Substitutions in an antibody Fv against a Sphingomonas WGR domain-containing protein

The starting design was an antibody Fv modelled against a WGR domain-containing protein from an unclassified Sphingomonas.

Target sequence: MCFSIELAAIDAARNCRRRYRVEASQDLFGAWLVTITFGRLGTPGRTITHVADDERQARRLVTACLRVRATAPRRFGVAYRERARSVSSSWSDIVFDGPVQPATVKLASA

Starting design: VH: QVQLQESGPGLVKPSETLSLTCTVSGFSVSSYANHWVRQAPGKGLEWLGVIGMNGGTLYNTPFTSRLTISVDTSKNQFSLKLSSVTAADTAVYYCARSHAKAFDHWGQGTLVTVSS VL: EIVLTQSPDFQSVTPKEKVTITCRASQSLDVFLHWYQQKPDQSPKLLIKHISKLESGIPSRFSGSGSGTDFTLTINSLEAEDAATYYCQQTRKLPFTFGQGTKLEIK

Structure prediction before any mutation:
């Protein structure tokens, strides 16, 4: 397992309990797999598997998935929050940037 | 330019060990998972096992007690040994490389006959 | 282990016709279904990987489709050189398995 992040978007007033997990791994055959699990939090959800050509494509797929999840506040008003992660050192550059805290600014007063 | 080539004796006596070598070129044997597949005359394809990039092996269940797959990275080769052969082991033996779990390159195959 | 059942076992076809070969799996395969062509006295050749992705160098008359347990290989306009035996393969679970093959002959 090279990368695994689990996200949730929860708002009880809107009955929003969304889960989203993205995982990247290289199997014993050298194949790069990006696996996405999504659905209502507390259910098995649905799983989609992508077979990447190489590690570079696997990284791009993961990054793209996380970028789309970062747009959730604009699309339906509830932000995804990270619930768990398991990340190898070589994949530690890939992060999920949640909403910027008003008192903490990472870059460019974002 | 990617090539795989099987070599070894075409005739093996019952109860002896079948030994084959696959020589690869155009890629490093340690950069891909490499497989052995066989095909009895007039029959379908049977997956025997794999040696992975880290040298780990996995074998099809009927062969776990008789099959050894090994690699020699200095010669860019991987090999098959199948012990205690019978007439049922008569087949064309193929080596193949996989990428993204599809077997994208195959050797030409070598017929091994098990006969007294 | 996952059993793959192809249909038909044999088909005699006229050039330029559309040919359809099916592969049914005993368990869901996700995307891990591949198609191979084997001409007489030759090794298998990868045609289609991951259900529908055409391998480089394979003519566009070949296509693949399906999902779950039901998959199809299609040859839209058969050429004489397409006379061969066709195999599906699953790589979803060990041991990897092949279908029993479909032999296409030219009328």
């Amino acid at each position: 397992m090279c990368f695994s992040i689990e996200l949730a978007a929860i708002d009880a007033a809107r009955n929003c309990r969304r889960r989203y997990r993205v995982e990247a791994s290289q199997d014993l055959f050298g194949a790069w797999l990006v696996t996405i699990t999504f659905g209502r939090l507390g259910t098995p959800g649905r799983t989609i598997t992508h077979v990447a050509d190489d590690e570079r494509q696997a990284r791009r797929l993961v990054t793209a998935c996380l970028r789309v999840r970062a747009t959730a506040p604009r699309r339906f008003g509830v932000a995804y929050r990270e619930r768990a992660r398991s990340v190898s050192s070589s994949w530690s550059d890939i992060v999920f940037d949640g909403p910027v805290q008003p008192a903490t600014v990472k870059l460019a007063s974002a | 330019q990617v090539q795989l080539q099987e070599s070894g004796p075409g005739l093996v006596k019952p109860s002896e060990t079948l030994s084959l070598t696959c020589t690869v070129s155009g890629f490093s044997v340690s950069s891909y998972a490499n497989h052995w597949v066989r095909q009895a005359p007039g029959k379908g394809l049977e997956w025997l096992g794999v040696i992975g990039m880290n040298g780990g092996t996995l074998y099809n269940t009927p062969f776990t007690s008789r099959l050894t797959i090994s690699v020699d990275t200095s010669k860019n080769q991987f090999s098959l040994k199948l012990s205690s052969v019978t007439a049922a082991d008569t087949a064309v033996y193929y080596c193949a490389r996989s990428h993204a779990k599809a077997f994208d390159h195959w050797g030409q195959g070598t017929l091994v006959t098990v006969s007294s | 282990e996952i059993v793959l059942t192809q249909s038909p076992d044999f088909q005699s076809v006229t050039p330029k016709e559309k040919v359809t070969i099916t592969c049914r799996a005993s368990q869901s395969l996700d995307v891990f279904l591949h198609w191979y062509q084997q001409k007489p006295d030759q090794s298998p050749k990868l045609l289609i990987k991951h259900i529908s992705k055409l391998e480089s160098g394979i003519p566009s008359r070949f296509s693949g489709s399906g999902s779950g347990t039901d998959f199809t290989l299609t040859i839209n306009s058969l050429e004489a050189e397409d006379a061969a035996t066709y195999y599906c393969q699953q790589t979803r679970k060990l041991p990897f398995t092949f279908g029993q093959g479909t032999k296409l002959e030219i009328k």

All structures and outcomes here were computed from predictions of the binding interface, and none was measured. Numbering is sequential along each chain and follows no antibody scheme.

The Fv sat over a target loop carrying Phe29, which was surrounded by VH Ala33, Val50 and Lys101 and VL Leu94 and Phe96. On the neighbouring strands, VL Phe32 lay against target Leu33, Thr49 and Val51, and VL His50 also met Val51. VH Lys101 formed a salt bridge with target Asp27, while hydrogen bonds joined VH His99 to the backbone of target Asp53 and VL Asp30 to target Thr49. Each trial was made on the best design so far, called the incumbent.

Trial 1. VH K101R replaced the CDR-H3 lysine that paired with target Asp27 and rested against Phe29 and Ala31. With this substitution, the complex was predicted to form far more readily, and the variant became the incumbent. Arg101 kept the salt bridge and the Phe29 contact but gave up Ala31. Its flat guanidinium group may have been better suited to engaging a carboxylate beside an aromatic ring.

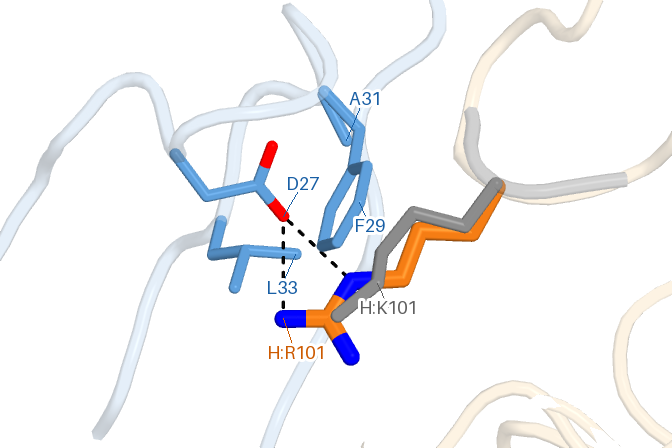
VH K101R near target Asp27, Phe29, Ala31 and Leu33, with the old side chain gray, the new one orange and target residues blue. Here and below, any dashes link polar atoms that lie close in one sampled model; a bond that most other predictions lack is treated as absent in the text.

Trial 2. VL L94F changed a CDR-L3 leucine that lay against target Phe29. The takeaway was that predicted binding deteriorated sharply, so leucine stayed. Phe94 still met Phe29, but VH His99 lost its packing against target Asp53. The larger, stiffer ring may have shifted how the Fv sat.

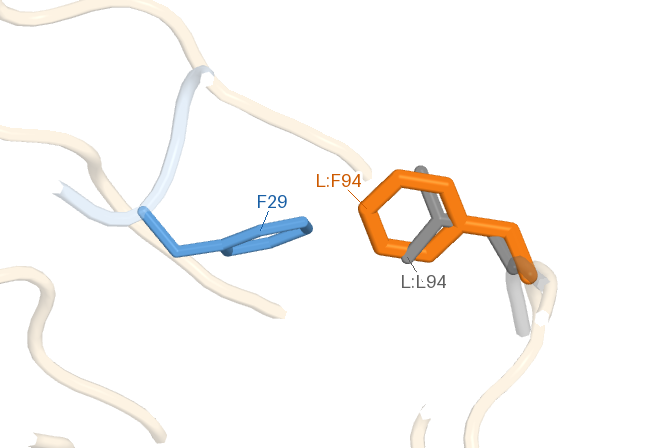
VL L94F with target Phe29.

Trial 3. VH S98T added a methyl group to a CDR-H3 serine that only grazed target Phe29. Against the incumbent, the computed outcome was a wash, and the substitution was not kept. VH His35 gained contact with Phe29, but Thr98 itself remained marginal, probably too short to cover the ring.

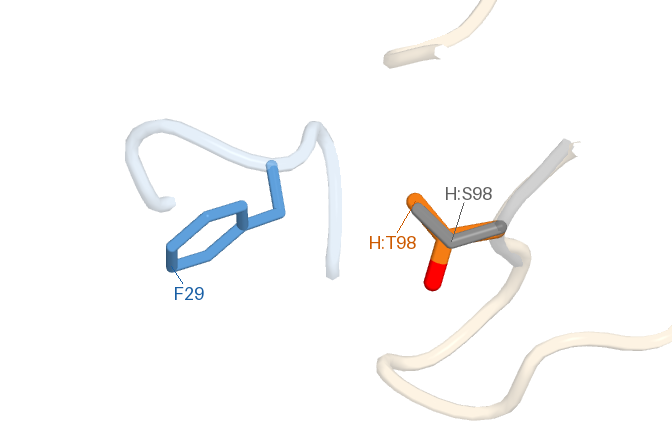
VH S98T with target Phe29.

Trial 4. VH V50E and VH R101Y changed two neighbours of target Phe29, of which Arg101 also paired with target Asp27. The mutant looked like a large step backward in predicted binding and was discarded. It could not be placed reliably on the target, so its contacts were unknown. Losing the salt bridge or burying a charge beside Phe29 could each have been costly.

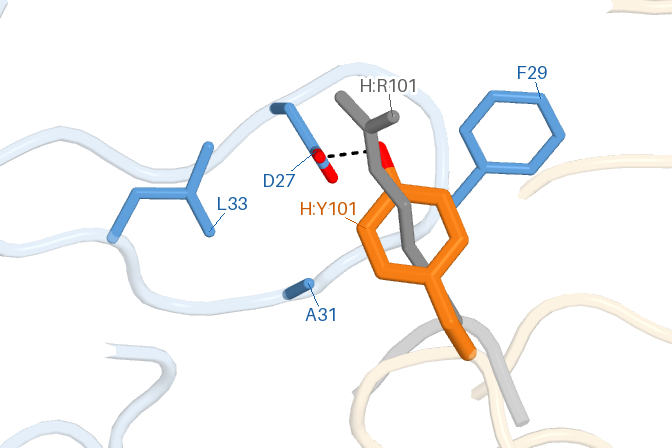
VH R101Y with target Asp27, Phe29, Ala31 and Leu33.

Trial 5. VH S98L returned to the serine at the edge of target Phe29. Following this substitution, the complex was predicted to be more stable, and it became the incumbent. Leu98 packed against Phe29, suggesting that it had the hydrophobic reach that serine and threonine lacked. Elsewhere, VH Met53 met Phe29, VL Val31 met target Thr49, and VL Lys49 formed a salt bridge with target Asp53. Packing was lost between VH Val50 and Phe29 and between VH His99 and Asp53.

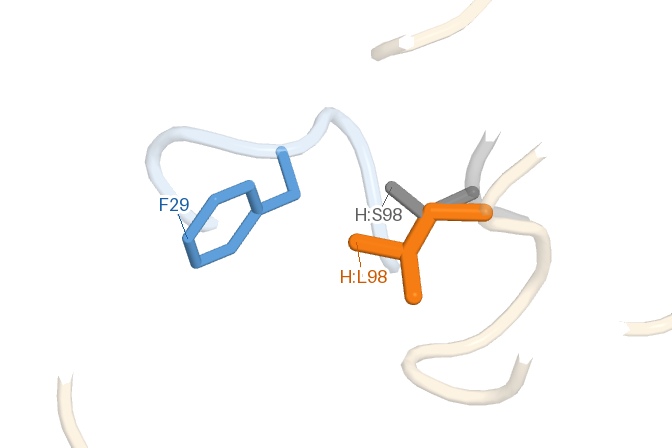
VH S98L with target Phe29.

Trial 6. VL K53R and VL F96G replaced a CDR-L2 lysine that brushed target Asp53 and a CDR-L3 phenylalanine set against target Phe29. The variant was one to drop, with far worse predicted binding. No dependable binding geometry emerged. Removing an aromatic wall beside Phe29 seemed a likelier cause than exchanging one positive residue for another, though neither substitution was tested alone.

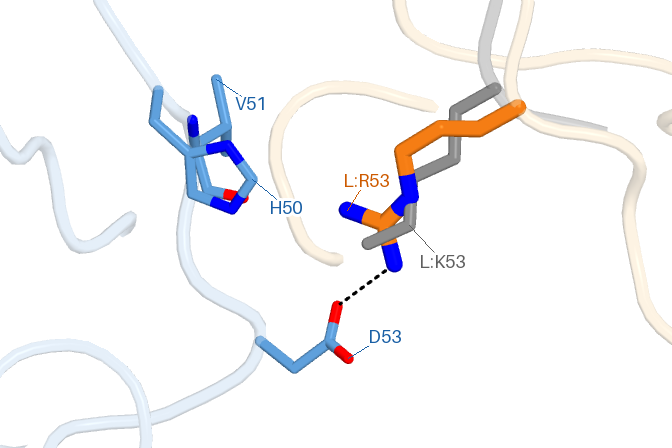
VL K53R with target His50, Val51 and Asp53.

Trial 7. VL H50D and VL F96Y altered the histidine on target Val51 and the phenylalanine on target Phe29. With both in place, the complex was expected to form far less readily, and the incumbent stood. VL Asp50 still met Val51, and VL Lys53 gained a hydrogen bond to that residue's backbone. However, VL Tyr96 only skimmed Phe29, and VH Arg101 no longer packed against the ring. Either the new charge or the new hydroxyl may have suited its hydrophobic surroundings poorly.

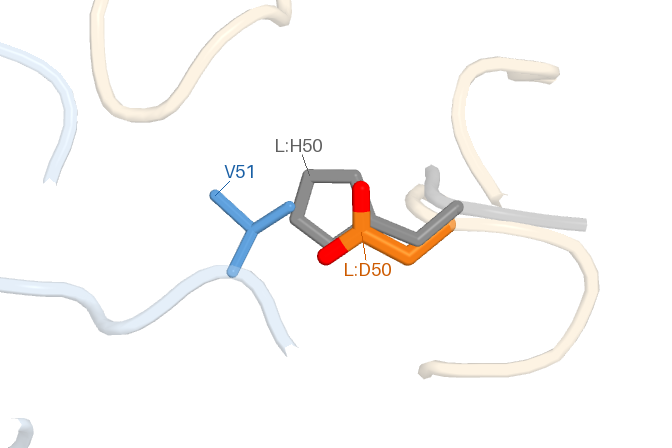
VL H50D with target Val51.

Trial 8. VH A33S and VH G52L changed a CDR-H1 alanine touching target Phe29 and a CDR-H2 glycine with no consistent target contact. The upshot was that predicted binding improved, and both substitutions entered the incumbent. Leu52 lay against target Leu28 and Phe29, while Ser33 only grazed Phe29 and VH Met53 lost its packing there. The leucine's added hydrophobic surface was a plausible explanation, but the two effects were not separated.

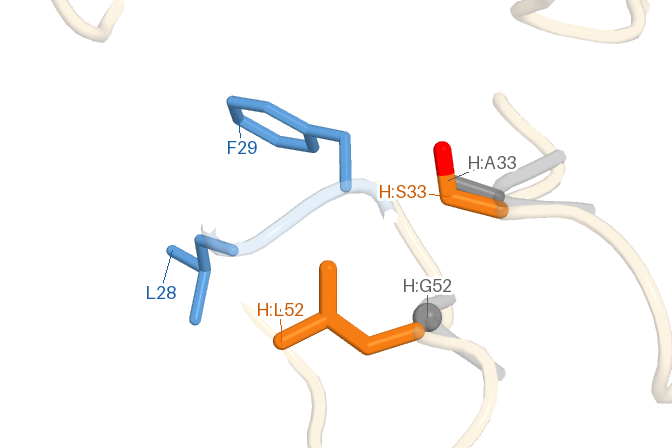
VH G52L and VH A33S with target Leu28 and Phe29.

Trial 9. VH S28F replaced a CDR-H1 serine that made no lasting contact with the target. Relative to the incumbent, predicted binding came out even, and serine was retained. VH Phe28 did not engage the target either, apparently lying too far away for its ring to matter.

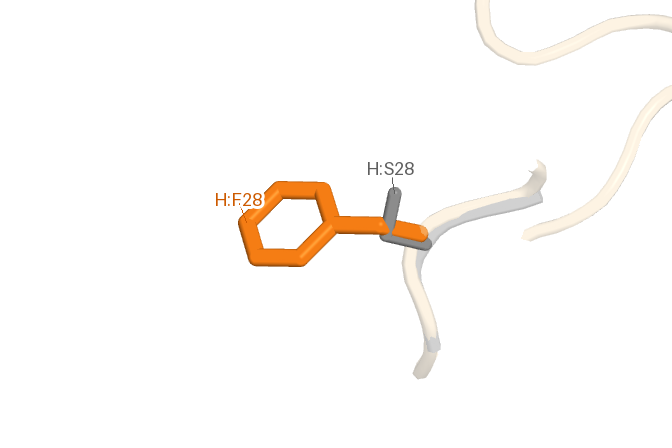
VH S28F, with no target residue close enough to be drawn.

Trial 10. VL L33F enlarged a CDR-L1 leucine that had no regular partner on the target. In the prediction, the mutant looked like a wash, and it was set aside. The phenylalanine also stayed clear of the target, so its bulk presumably added nothing to the interface.

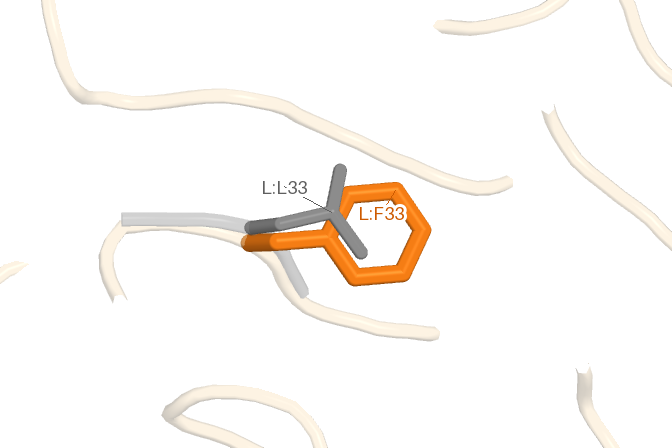
VL L33F, with no target residue near enough to show.

Trial 11. VH L58H changed a CDR-H2 leucine in glancing contact with target Leu28. Afterward the modelled complex was about equally stable, and the incumbent remained. His58 touched Leu28 just as lightly, suggesting a rim position with little preference between a hydrophobic and a polar side chain.

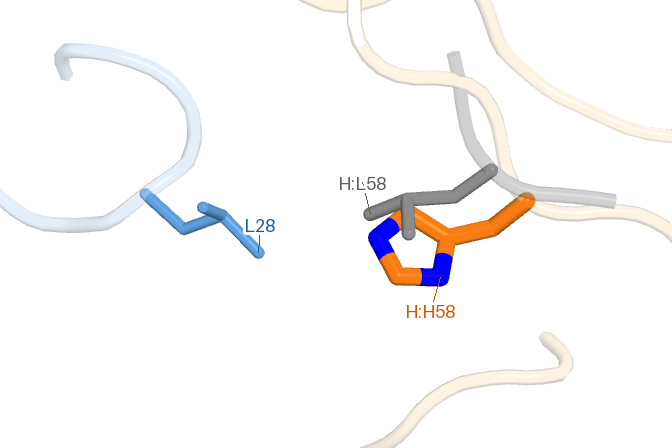
VH L58H with target Leu28.

Trial 12. VH L98W and VH A100V enlarged the leucine on target Phe29 and an alanine lying just within reach of target Ala31, Val51, Ala52 and Asp53. This variant was dropped, as it was predicted to bind far worse. Its placement was too uncertain for contacts to be read. Either larger side chain might have crowded CDR-H3 against the target.

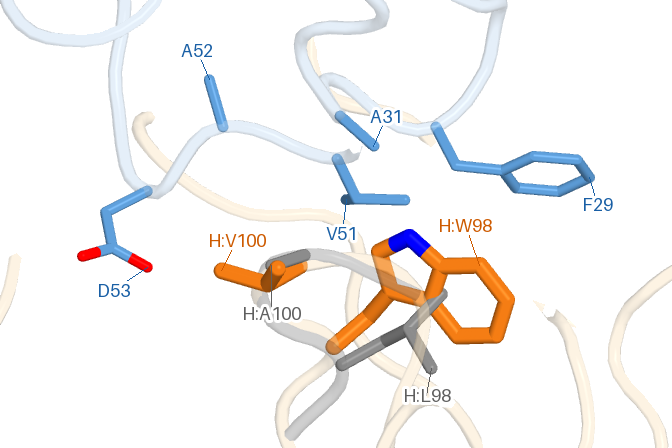
VH A100V and VH L98W with target Phe29, Ala31, Val51, Ala52 and Asp53.

Trial 13. VH M53L replaced a CDR-H2 methionine that now only brushed target Phe29 and Gly30. With leucine there, the complex was predicted to form about as readily, so methionine stayed. Leu53 made the same faint contacts, and VH Ser33 settled against Phe29. The two similarly sized hydrophobic residues seemed interchangeable at this edge.

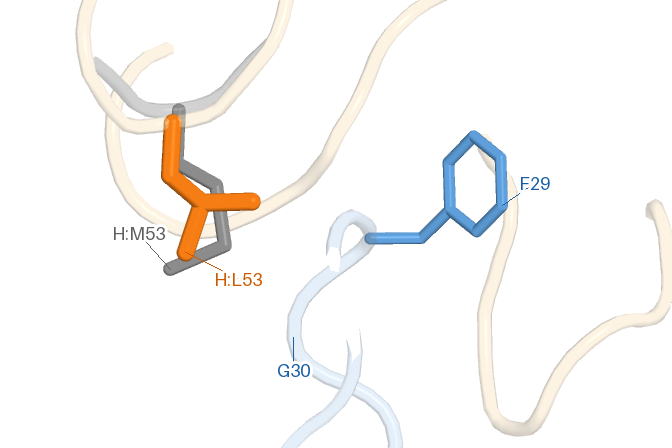
VH M53L with target Phe29 and Gly30.

Trial 14. VH L52I exchanged the leucine covering target Leu28 and Phe29 for its isomer. The takeaway was that computed binding held steady, and leucine was kept. Ile52 covered the same residues, while VH Ser33 and Met53 gained packing against Phe29. Those additions brought no evident benefit, and either branching pattern appeared to fit.

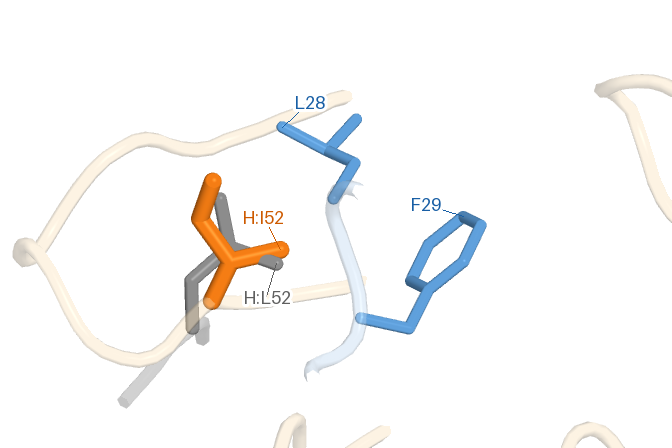
VH L52I with target Leu28 and Phe29.

Trial 15. VH L58V shortened the leucine that skimmed target Leu28. Compared with the incumbent, the predicted outcome was neither a gain nor a loss, and the substitution was not carried forward. Val58 had no consistent target contact, which suggested that the original touch had contributed little.

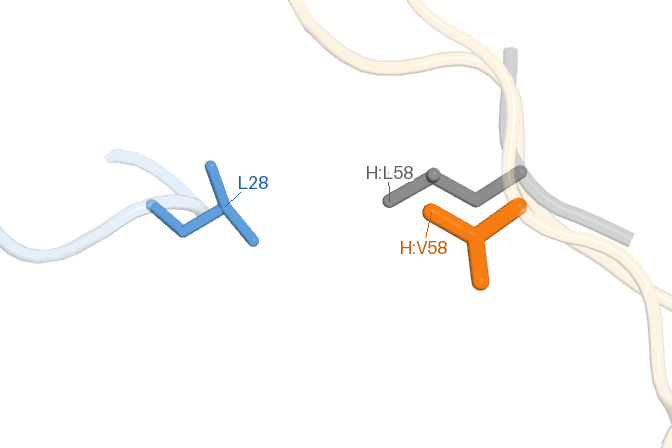
VH L58V with target Leu28.

Trial 16. VH A100R put a long, positive side chain in place of the alanine bordering target Ala31, Val51, Ala52 and Asp53. The mutant looked like a step backward in modelled binding, and alanine stayed. Arg100 packed against Val51 and Asp53 and formed a salt bridge with the latter. However, Asp53 lost its backbone hydrogen bond with VH His99 and its salt bridge with VL Lys49, and VL Phe32 came off Val51. The arginine apparently displaced more than it supplied.

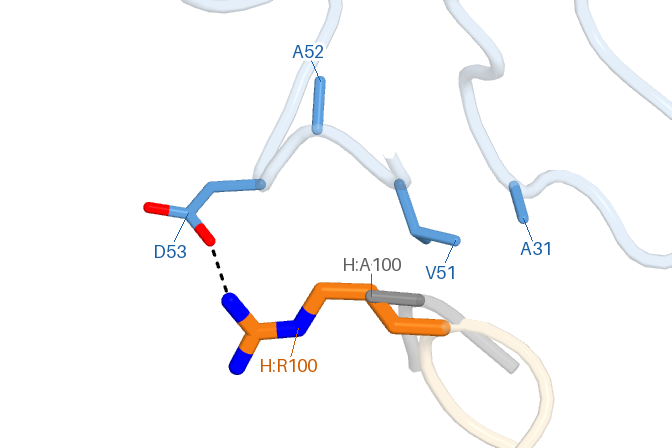
VH A100R with target Ala31, Val51, Ala52 and Asp53.

Trial 17. VH L98F put an aromatic ring in place of the leucine against target Phe29. Following the substitution, predicted stability was about the same, and the incumbent was unchanged. Phe98 also packed against Phe29, so the position seemed to reward hydrophobic reach without any added benefit from aromaticity.

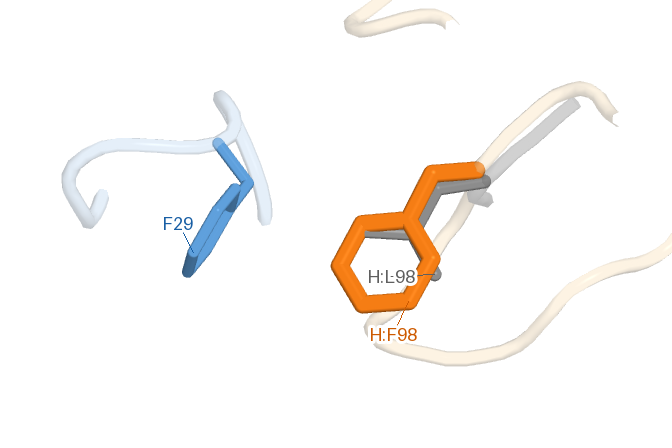
VH L98F with target Phe29.

The best design overall was the incumbent from trial 8, carrying VH A33S, G52L, S98L and K101R with VL unchanged. It was predicted to bind far better than the starting design, and its interface was modelled with confidence.

Final design: VH: QVQLQESGPGLVKPSETLSLTCTVSGFSVSSYSNHWVRQAPGKGLEWLGVILMNGGTLYNTPFTSRLTISVDTSKNQFSLKLSSVTAADTAVYYCARLHARAFDHWGQGTLVTVSS VL: EIVLTQSPDFQSVTPKEKVTITCRASQSLDVFLHWYQQKPDQSPKLLIKHISKLESGIPSRFSGSGSGTDFTLTINSLEAEDAATYYCQQTRKLPFTFGQGTKLEIK

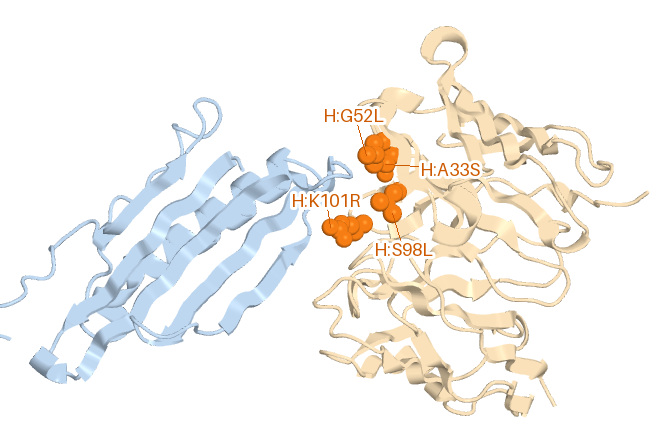
The whole final complex, with the target pale blue, the binder pale orange and side chains that differ from the start as orange spheres.

The predictions favored a close, largely hydrophobic enclosure for target Phe29. That meant leucine or phenylalanine at VH 98, and leucine or isoleucine at VH 52 (tested only alongside VH Ser33), which also covered target Leu28. VH His35 and VL Leu94 and Phe96 lined the same pocket, and arginine was preferred to lysine at VH 101, opposite target Asp27. Alongside, the favored design held target Asp53 with VH His99 and the positive VL Lys49 and Lys53. It covered target Leu33, Thr49 and Val51 with VL Val31, Phe32 and His50, supported by a hydrogen bond from VL Asp30.

The predictions disfavored phenylalanine at VL 94 and arginine at VH 100, where added bulk came at the expense of existing contacts. On the weaker evidence of paired substitutions, they also argued against acidic residues at position 50 of either chain, replacing VL Phe96, losing the charge at VH 101, or enlarging VH 98 and 100 together. Substitutions at the rim or beyond it, at VH 28, 53 and 58 and VL 33, offered no predicted gain.